# Shaping a nanobody against TRM112

The starting design is a 115-residue nanobody with no convincing predicted position on its target, the multifunctional methyltransferase subunit TRM112-like protein. Every structure and binding outcome here comes from computation rather than measurement.

Target: MKLLTHNMLTSKCMKGVTVGYPLKINAFDVKVSEVDFNPEFVSRIIPKLDWNVLYNAAESIGQVEDMPKSIVDDYENNTDFLKKVHRVLLEVEVINGELVCPETGRKFPISNGIPNMLLNEDEV

Starting nanobody: QLQLVESGGGLVQAGGSMRLSCAASRNIAGDLTGWHRQAPGKQRELVAKIFLGATDYADSVKGRFTISRDNTKNTVYLQMNSLKVEDTAVYYCAAFDLEDGPDYWGQGTQVTVSS

Here is the predicted structure of the unmutated complex.
């Protein structure tokens, strides 16, 4: 699971859940792999992110490094910043672990980098 | 390249129901997909989104609208129940490839809710 994926996932569809975001990460196995850098894509995705959630997620799995706590001004022209975002969003991957609903503690497994967000009929 | 084509819009009475469809030209199972709307003189706003089975809704439509996806038909649906005059807008299907894609938008479908 990439941290971009984590930023977009909620458990709000669960029965009785009002605050299903962010999901807590319990990472069992983390891999960092090289992904081709696309500054236009990174620039476009930054406004779609909850930055605080991304920062805290990266910190919780020991991958925050030198990432700024806030989005820098004029980030579209700041290649060094865009490369830091690219690494954290796309190159860091939770291979095995679990996502946890912050309200109910419901666990969603991550296996081979793929989160399973499927719910039973009685959970919706 | 991804093409999105909306259908199912039209005129409906307040309290009525309508289902919008968005047909995609490729498999969209890995995409963040959703519905936005734009009322006359207003900014485009998110209505509903779906990603990997996880759904989210604007507060104004919670409990009335349901987003779903049929991956075998490459189609995203918006089921709209208990429609209000305030739901009158052009509804746009959108998709975002989280792997390195641009944003994709349909041409929109008009929904008009009459009192």

Residues are numbered sequentially along each chain, not by an antibody scheme. Each mutant is built from, and compared with, the best design so far: the incumbent.

## CDR2 and the target's loops

What verdict would you give A54→M for binding the target? Very favourable: predicted binding rises sharply. The nanobody now takes a definite position, with this CDR2 methionine resting against target S11, C13, M117 and L119. A long, flexible, nonpolar side chain can plausibly span these loop segments where alanine falls short. The mutant becomes the incumbent.

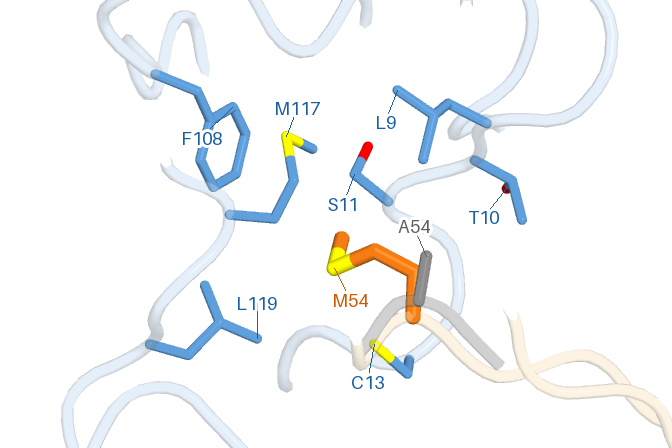
A54→M near target S11, C13, M117 and L119, with the old side chain gray, the new one orange and target residues blue. In every panel, a dashed line is a polar contact in that particular model; the discussion ignores those that don't recur across predictions.

## CDR3's acidic residues

Can you order D100→S without worrying about losing binding? Yes, binding is predicted to hold about steady. The aspartate hydrogen-bonds to target N38, while serine only grazes N38, F41 and R44, so that bond seems to be worth little. With nothing gained, the incumbent keeps D100.

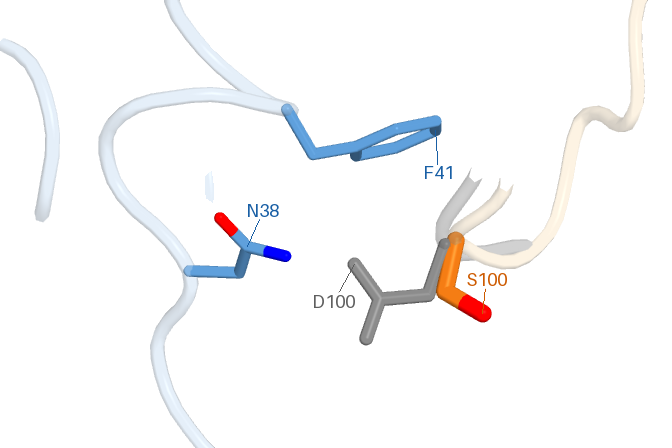
D100→S beside target N38 and F41.

Would D103→Y hurt the binder's grip on the target? Yes, it is expected to weaken it greatly. The aspartate forms salt bridges with R44 and K48 on a target helix, and with tyrosine the nanobody cannot be placed reliably. This positively charged patch probably needs a negative partner, which tyrosine cannot supply. D103 stays.

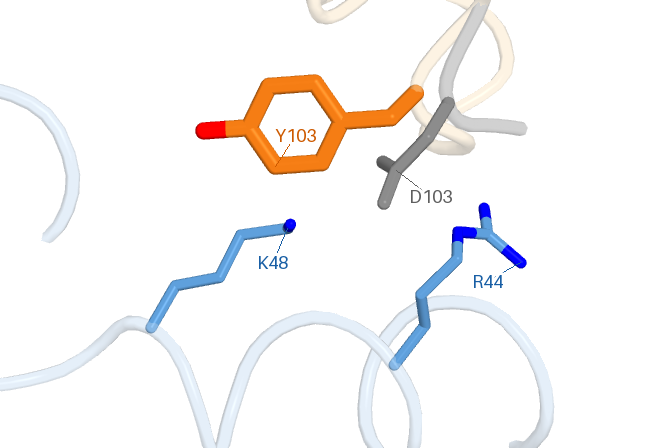
D103→Y overlaid on the incumbent's pose, by target R44 and K48.

## Around the target's C13 and L4

If you tried T55→L in the binder, what would you anticipate? The prediction is an improvement. Threonine hardly reaches target C13, whereas the larger, greasier leucine lies against it. Its CDR2 neighbours adjust too: binder L52 leaves target L9 for P115 and a backbone-to-backbone hydrogen bond with M117, while binder M54 trades target S11 and C13 for L9. The gain may come from this whole rearrangement, and L55 is carried forward.

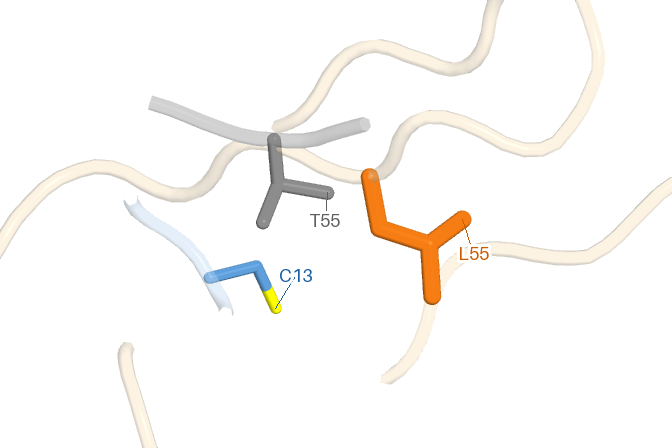
T55→L next to target C13.

Weaker or stronger: the binder with L55→P/D100→T? Much weaker, as modelled. Proline still touches target C13, but binder L52 and M54 revert to their earlier contacts, losing the backbone bond to target M117. Threonine gives up the hydrogen bond to target N38. Since serine is tolerated at 100, proline's rigid backbone is the likelier culprit, though neither mutation is tested alone. Both are dropped.

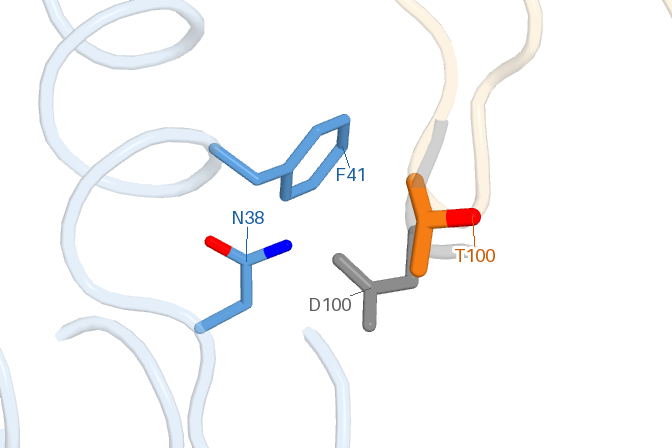
The D100→T mutation, with target N38 and F41.

Is binding lower or higher after L98→Y/E99→L? Far lower, by prediction. In CDR3, tyrosine keeps leucine's contact with target L4 and adds M8 and I45, while position 99 stays on the fringe. Elsewhere, binder Y57 leaves target C13, binder G101 loses its backbone hydrogen bond to target R44, and binder D103 loses its salt bridge to target K48. The extra packing apparently fails to repay these losses, and the incumbent stands.

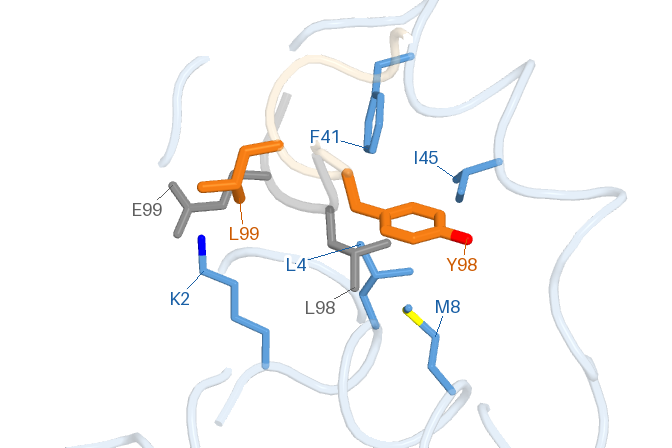
L98→Y/E99→L among target K2, L4, M8, F41 and I45.

## The surface around the target's M8 and M117

What is your verdict on F51→L? Favourable: computed binding goes up. The CDR2 phenylalanine leans on target T5, M8 and L9, and leucine retains only L9. The contacts alone don't explain the gain, though a smaller hydrophobic side chain may sit more comfortably here. L51 joins the incumbent.

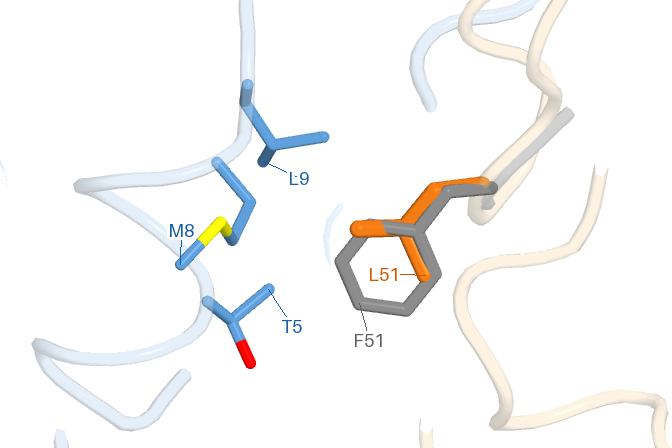
F51→L facing target T5, M8 and L9.

Is G53→D safe to order without losing binding? No, predicted binding drops steeply. Glycine just brushes target M117 and L118, and the aspartate mutant has no dependable binding position. Pressing a charge against these nonpolar residues is probably costly, because it must shed water without finding an opposite charge. G53 stays.

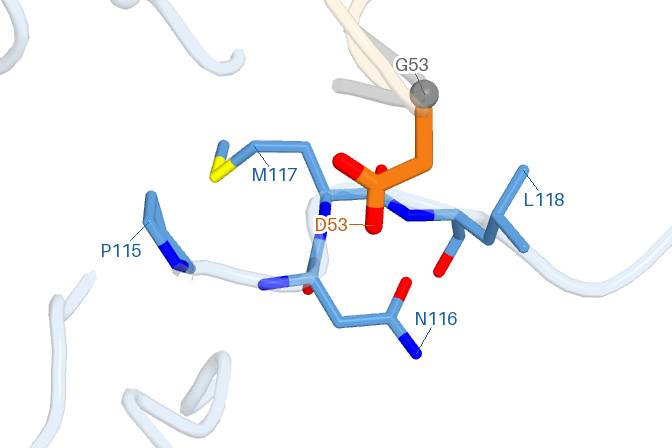
G53→D overlaid on the incumbent's pose, by target P115, N116, M117 and L118.

Would F96→Y loosen the binder's grip? Yes, the modelled grip is far weaker. This CDR3 phenylalanine only skims target K48, yet adding a hydroxyl shifts the nanobody and leaves tyrosine without a consistent target contact. Binder L51 and L98 gain target M8, and binder D97 forms a salt bridge with target R44, but binder L55 loses target C13 and binder G101 loses its bond to R44. The hydroxyl may not fit the original arrangement, and F96 is kept.

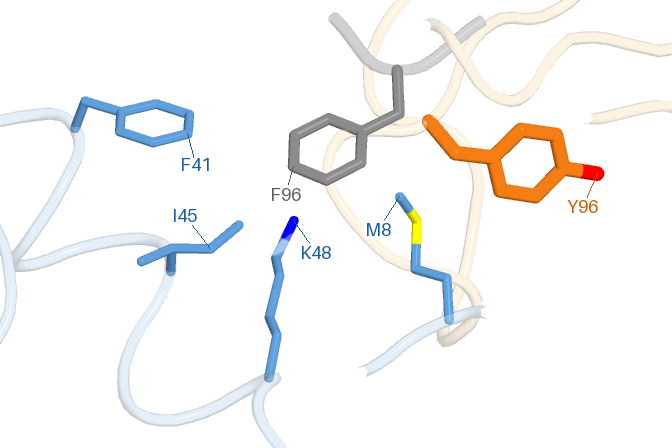
F96→Y near target M8, F41, I45 and K48.

What would you anticipate from L32→Y/L51→F? A large predicted decline. In the incumbent, CDR1's L32 rests on target M8 and CDR2's L51 on target L9; with both aromatic, no reliable complex emerges. Phenylalanine has already fared worse at 51, and tyrosine may add crowding, but this mutant cannot divide the blame. Both leucines stay.

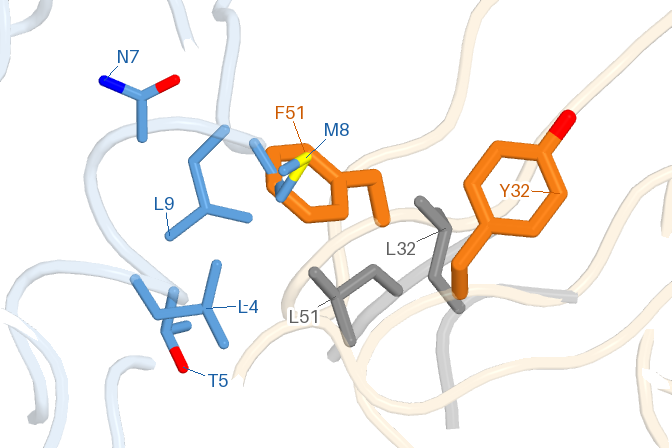
L32→Y/L51→F overlaid on the incumbent's pose, by target L4, T5, M8 and L9.

Weaker or stronger with G53→T/P102→Q? Stronger, in the prediction. Threonine fits against target M117 and L118 and hydrogen-bonds to the M117 backbone, a job suited to an uncharged residue with both a methyl and a hydroxyl. In CDR3, glutamine lies along target R44, which proline scarcely reaches.

Binder framework residue K62 also comes in, touching target C13 and hydrogen-bonding to the backbone of K12 and M14. In exchange, binder L52 and G101 lose their backbone bonds to the target, and binder L55 eases off C13. Neither mutation can be credited alone, and both enter the incumbent.

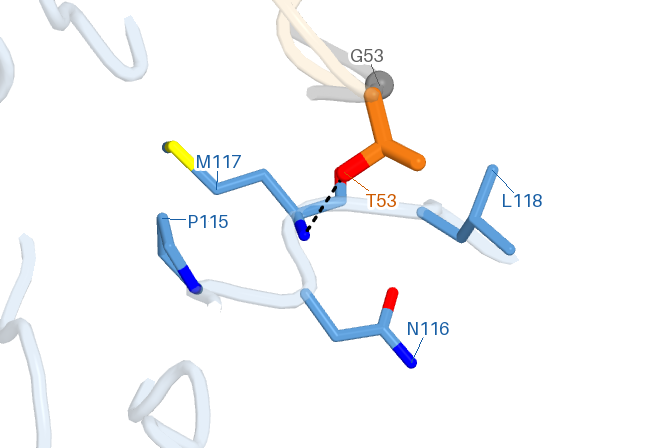
The G53→T mutation, with target P115, N116, M117 and L118.

Is binding lower or higher after M54→W? Much lower, as computed. Tryptophan keeps methionine's contacts with target L9, T10 and M117, adding M8 and a hydrogen bond to the T10 backbone. Binder L98 also gains target M8, but binder L32, L51 and L52 lose target M8, L9 and P115, respectively. The bulky ring seems to make room at its neighbours' expense, and M54 stays.

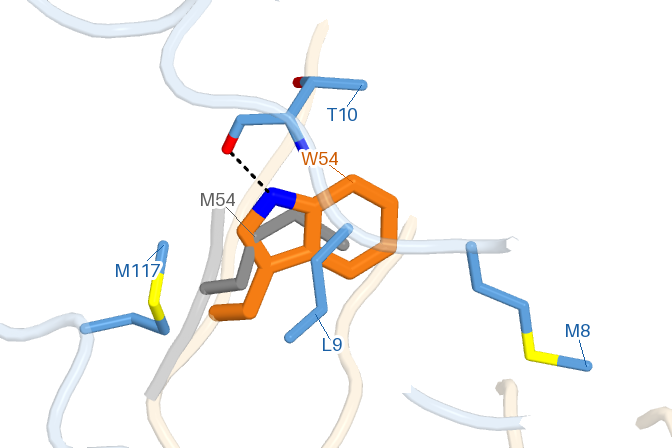
M54→W among target M8, L9, T10 and M117.

How would you judge M54→L? Very unfavourable: predicted binding falls a long way. Where methionine nestles against target L9, T10 and M117, leucine leaves the nanobody without a well-defined position. Hydrophobicity alone appears insufficient, and the site may need methionine's longer, unbranched shape. The incumbent is unchanged.

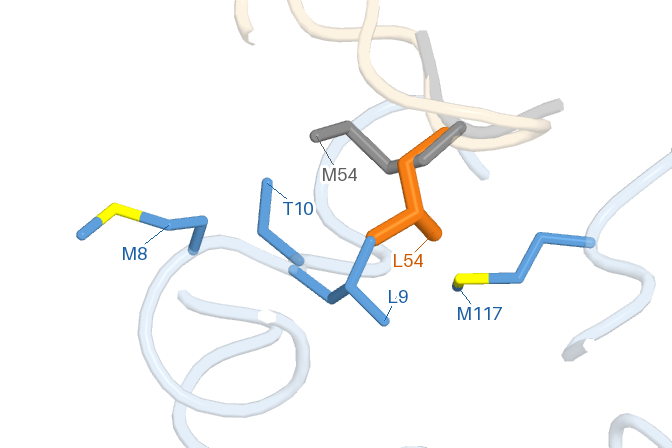
M54→L overlaid on the incumbent's pose, by target M8, L9, T10 and M117.

## Across the target's helices and loops

Can you order G101→Y without fear of losing binding? No, a large drop is expected. This CDR3 glycine lightly touches target F41, R44, I45 and K48, while tyrosine presses onto F41, I45 and L90. Across the interface, binder T53 loses its packing on target M117, binder M54 leaves target T10, and binder K62 loses its bond to target M14. The ring may act as a wedge, so G101 remains.

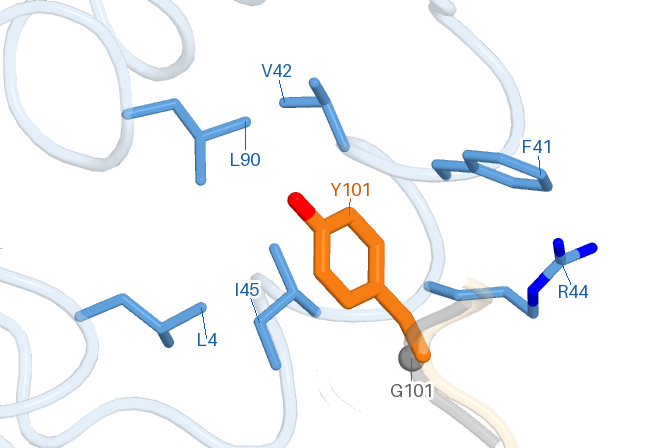
G101→Y near target F41, R44, I45 and L90.

Would M54→A hurt the grip? Yes, severely, according to the prediction. Alanine reaches target M117 but not L9 or T10. Binder L32 also loses target M8, although binder L55 regains target C13. Even with the other mutations in place, methionine's reach seems necessary, and it is retained.

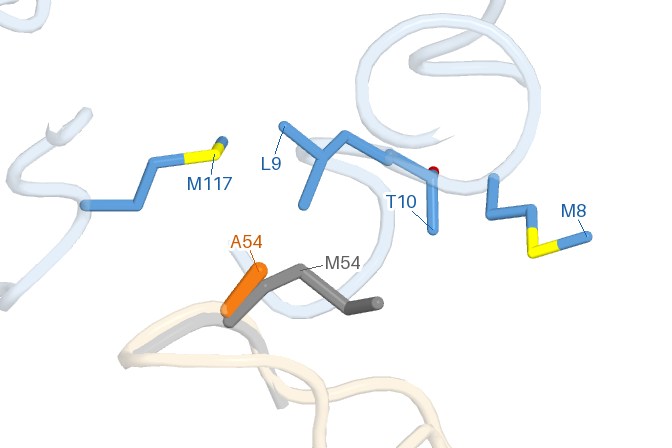
M54→A beside target M8, L9, T10 and M117.

If you tried T53→I/G101→Q, what would you expect? A steep decline in modelled binding, with no trustworthy placement on the target. Isoleucine lacks the hydroxyl that threonine can offer the backbone of target M117, and glutamine adds bulk where glycine skims the target's F41–K48 helix. Either or both could be responsible, and neither is kept.

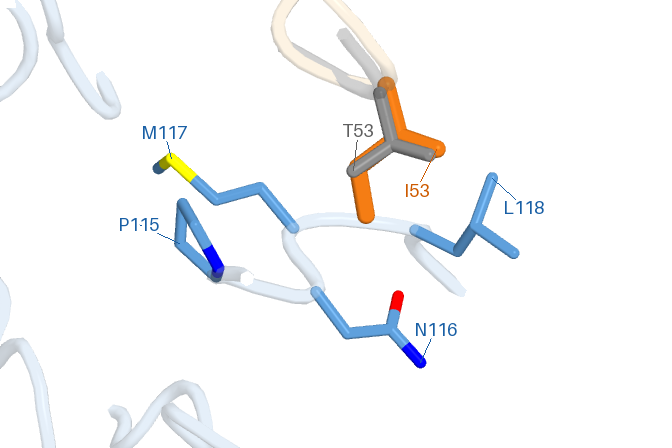
The T53→I mutation overlaid on the incumbent's pose, by target P115, N116, M117 and L118.

Weaker or stronger: the binder with L51→V/L55→R? Predicted to be far weaker, with no settled binding position. In the incumbent, L51 now meets target M8 and L9, while binder L55 only grazes target C13. Valine may be too short, or arginine's charge and length may be unwelcome; the pair doesn't separate these explanations. The incumbent holds.

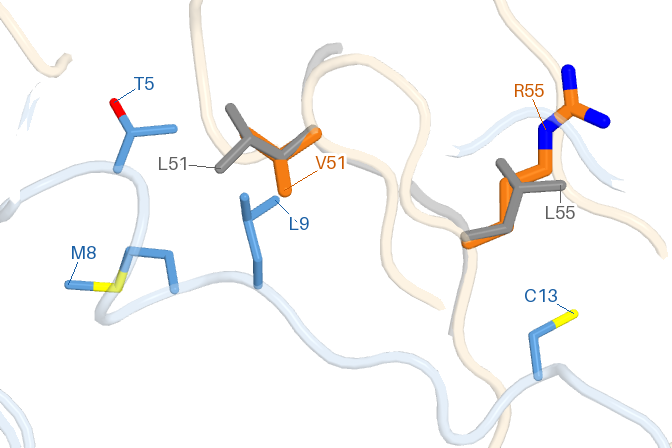
L51→V/L55→R overlaid on the incumbent's pose, by target T5, M8, L9 and C13.

Is binding lower or higher after L32→F? Computed binding is much lower. Leucine sits against target M8, and with phenylalanine the nanobody no longer docks convincingly. This ring has no hydroxyl, so size or shape is the likely problem, which may also apply to the earlier tyrosine here. L32 stays.

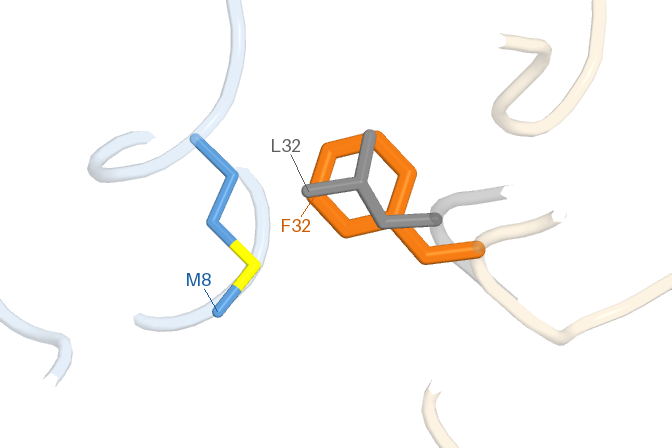
L32→F overlaid on the incumbent's pose, by target M8.

## The whole interface

The best design carries F51→L/G53→T/A54→M/T55→L/P102→Q. It has a confidently modelled interface and is predicted to bind far better than the starting nanobody.

Its sequence: QLQLVESGGGLVQAGGSMRLSCAASRNIAGDLTGWHRQAPGKQRELVAKILLTMLDYADSVKGRFTISRDNTKNTVYLQMNSLKVEDTAVYYCAAFDLEDGQDYWGQGTQVTVSS

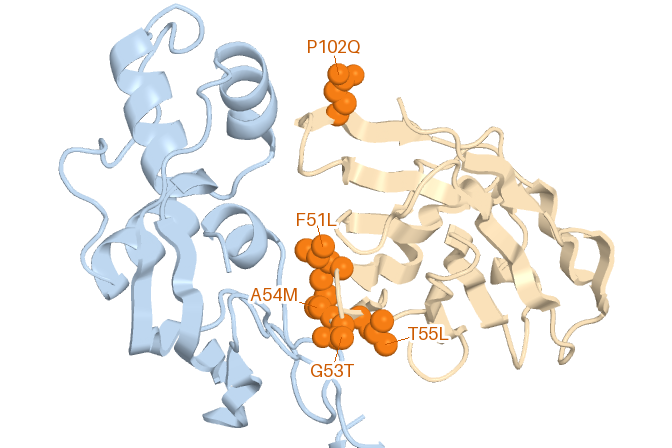
The final complex, with the target pale blue, the binder pale orange and side chains that differ from the start as orange spheres.

The predictions favour a closely fitted, mostly nonpolar CDR2 against target M8, L9, T10 and the P115–L118 loop. Binder position 54 gives the clearest lesson: methionine far outperforms alanine, leucine and tryptophan. Leucine is preferred at binder positions 32 and 51, and improves on threonine at 55, although its contact there ends up faint. At 53, threonine supplies packing and a hydrogen bond to the target's backbone, with its benefit seen only alongside binder Q102.

Against the target's F41–K48 helix, the favoured CDR3 keeps phenylalanine at 96, glycine at 101 and a negative charge at 103 to pair with target K48. Position 100 tolerates serine. The binder's framework contributes too, with D59 forming a salt bridge to target K12 and binder K62 bonding to the nearby backbone, though neither is tested by mutation.

The predictions argue against aromatic rings at binder positions 32, 51, 54 and 101, aspartate at 53, and tyrosine at 96 or 103. They also advise caution with bulk in general: on this target, a larger side chain often gains contacts of its own while others slip away across the interface.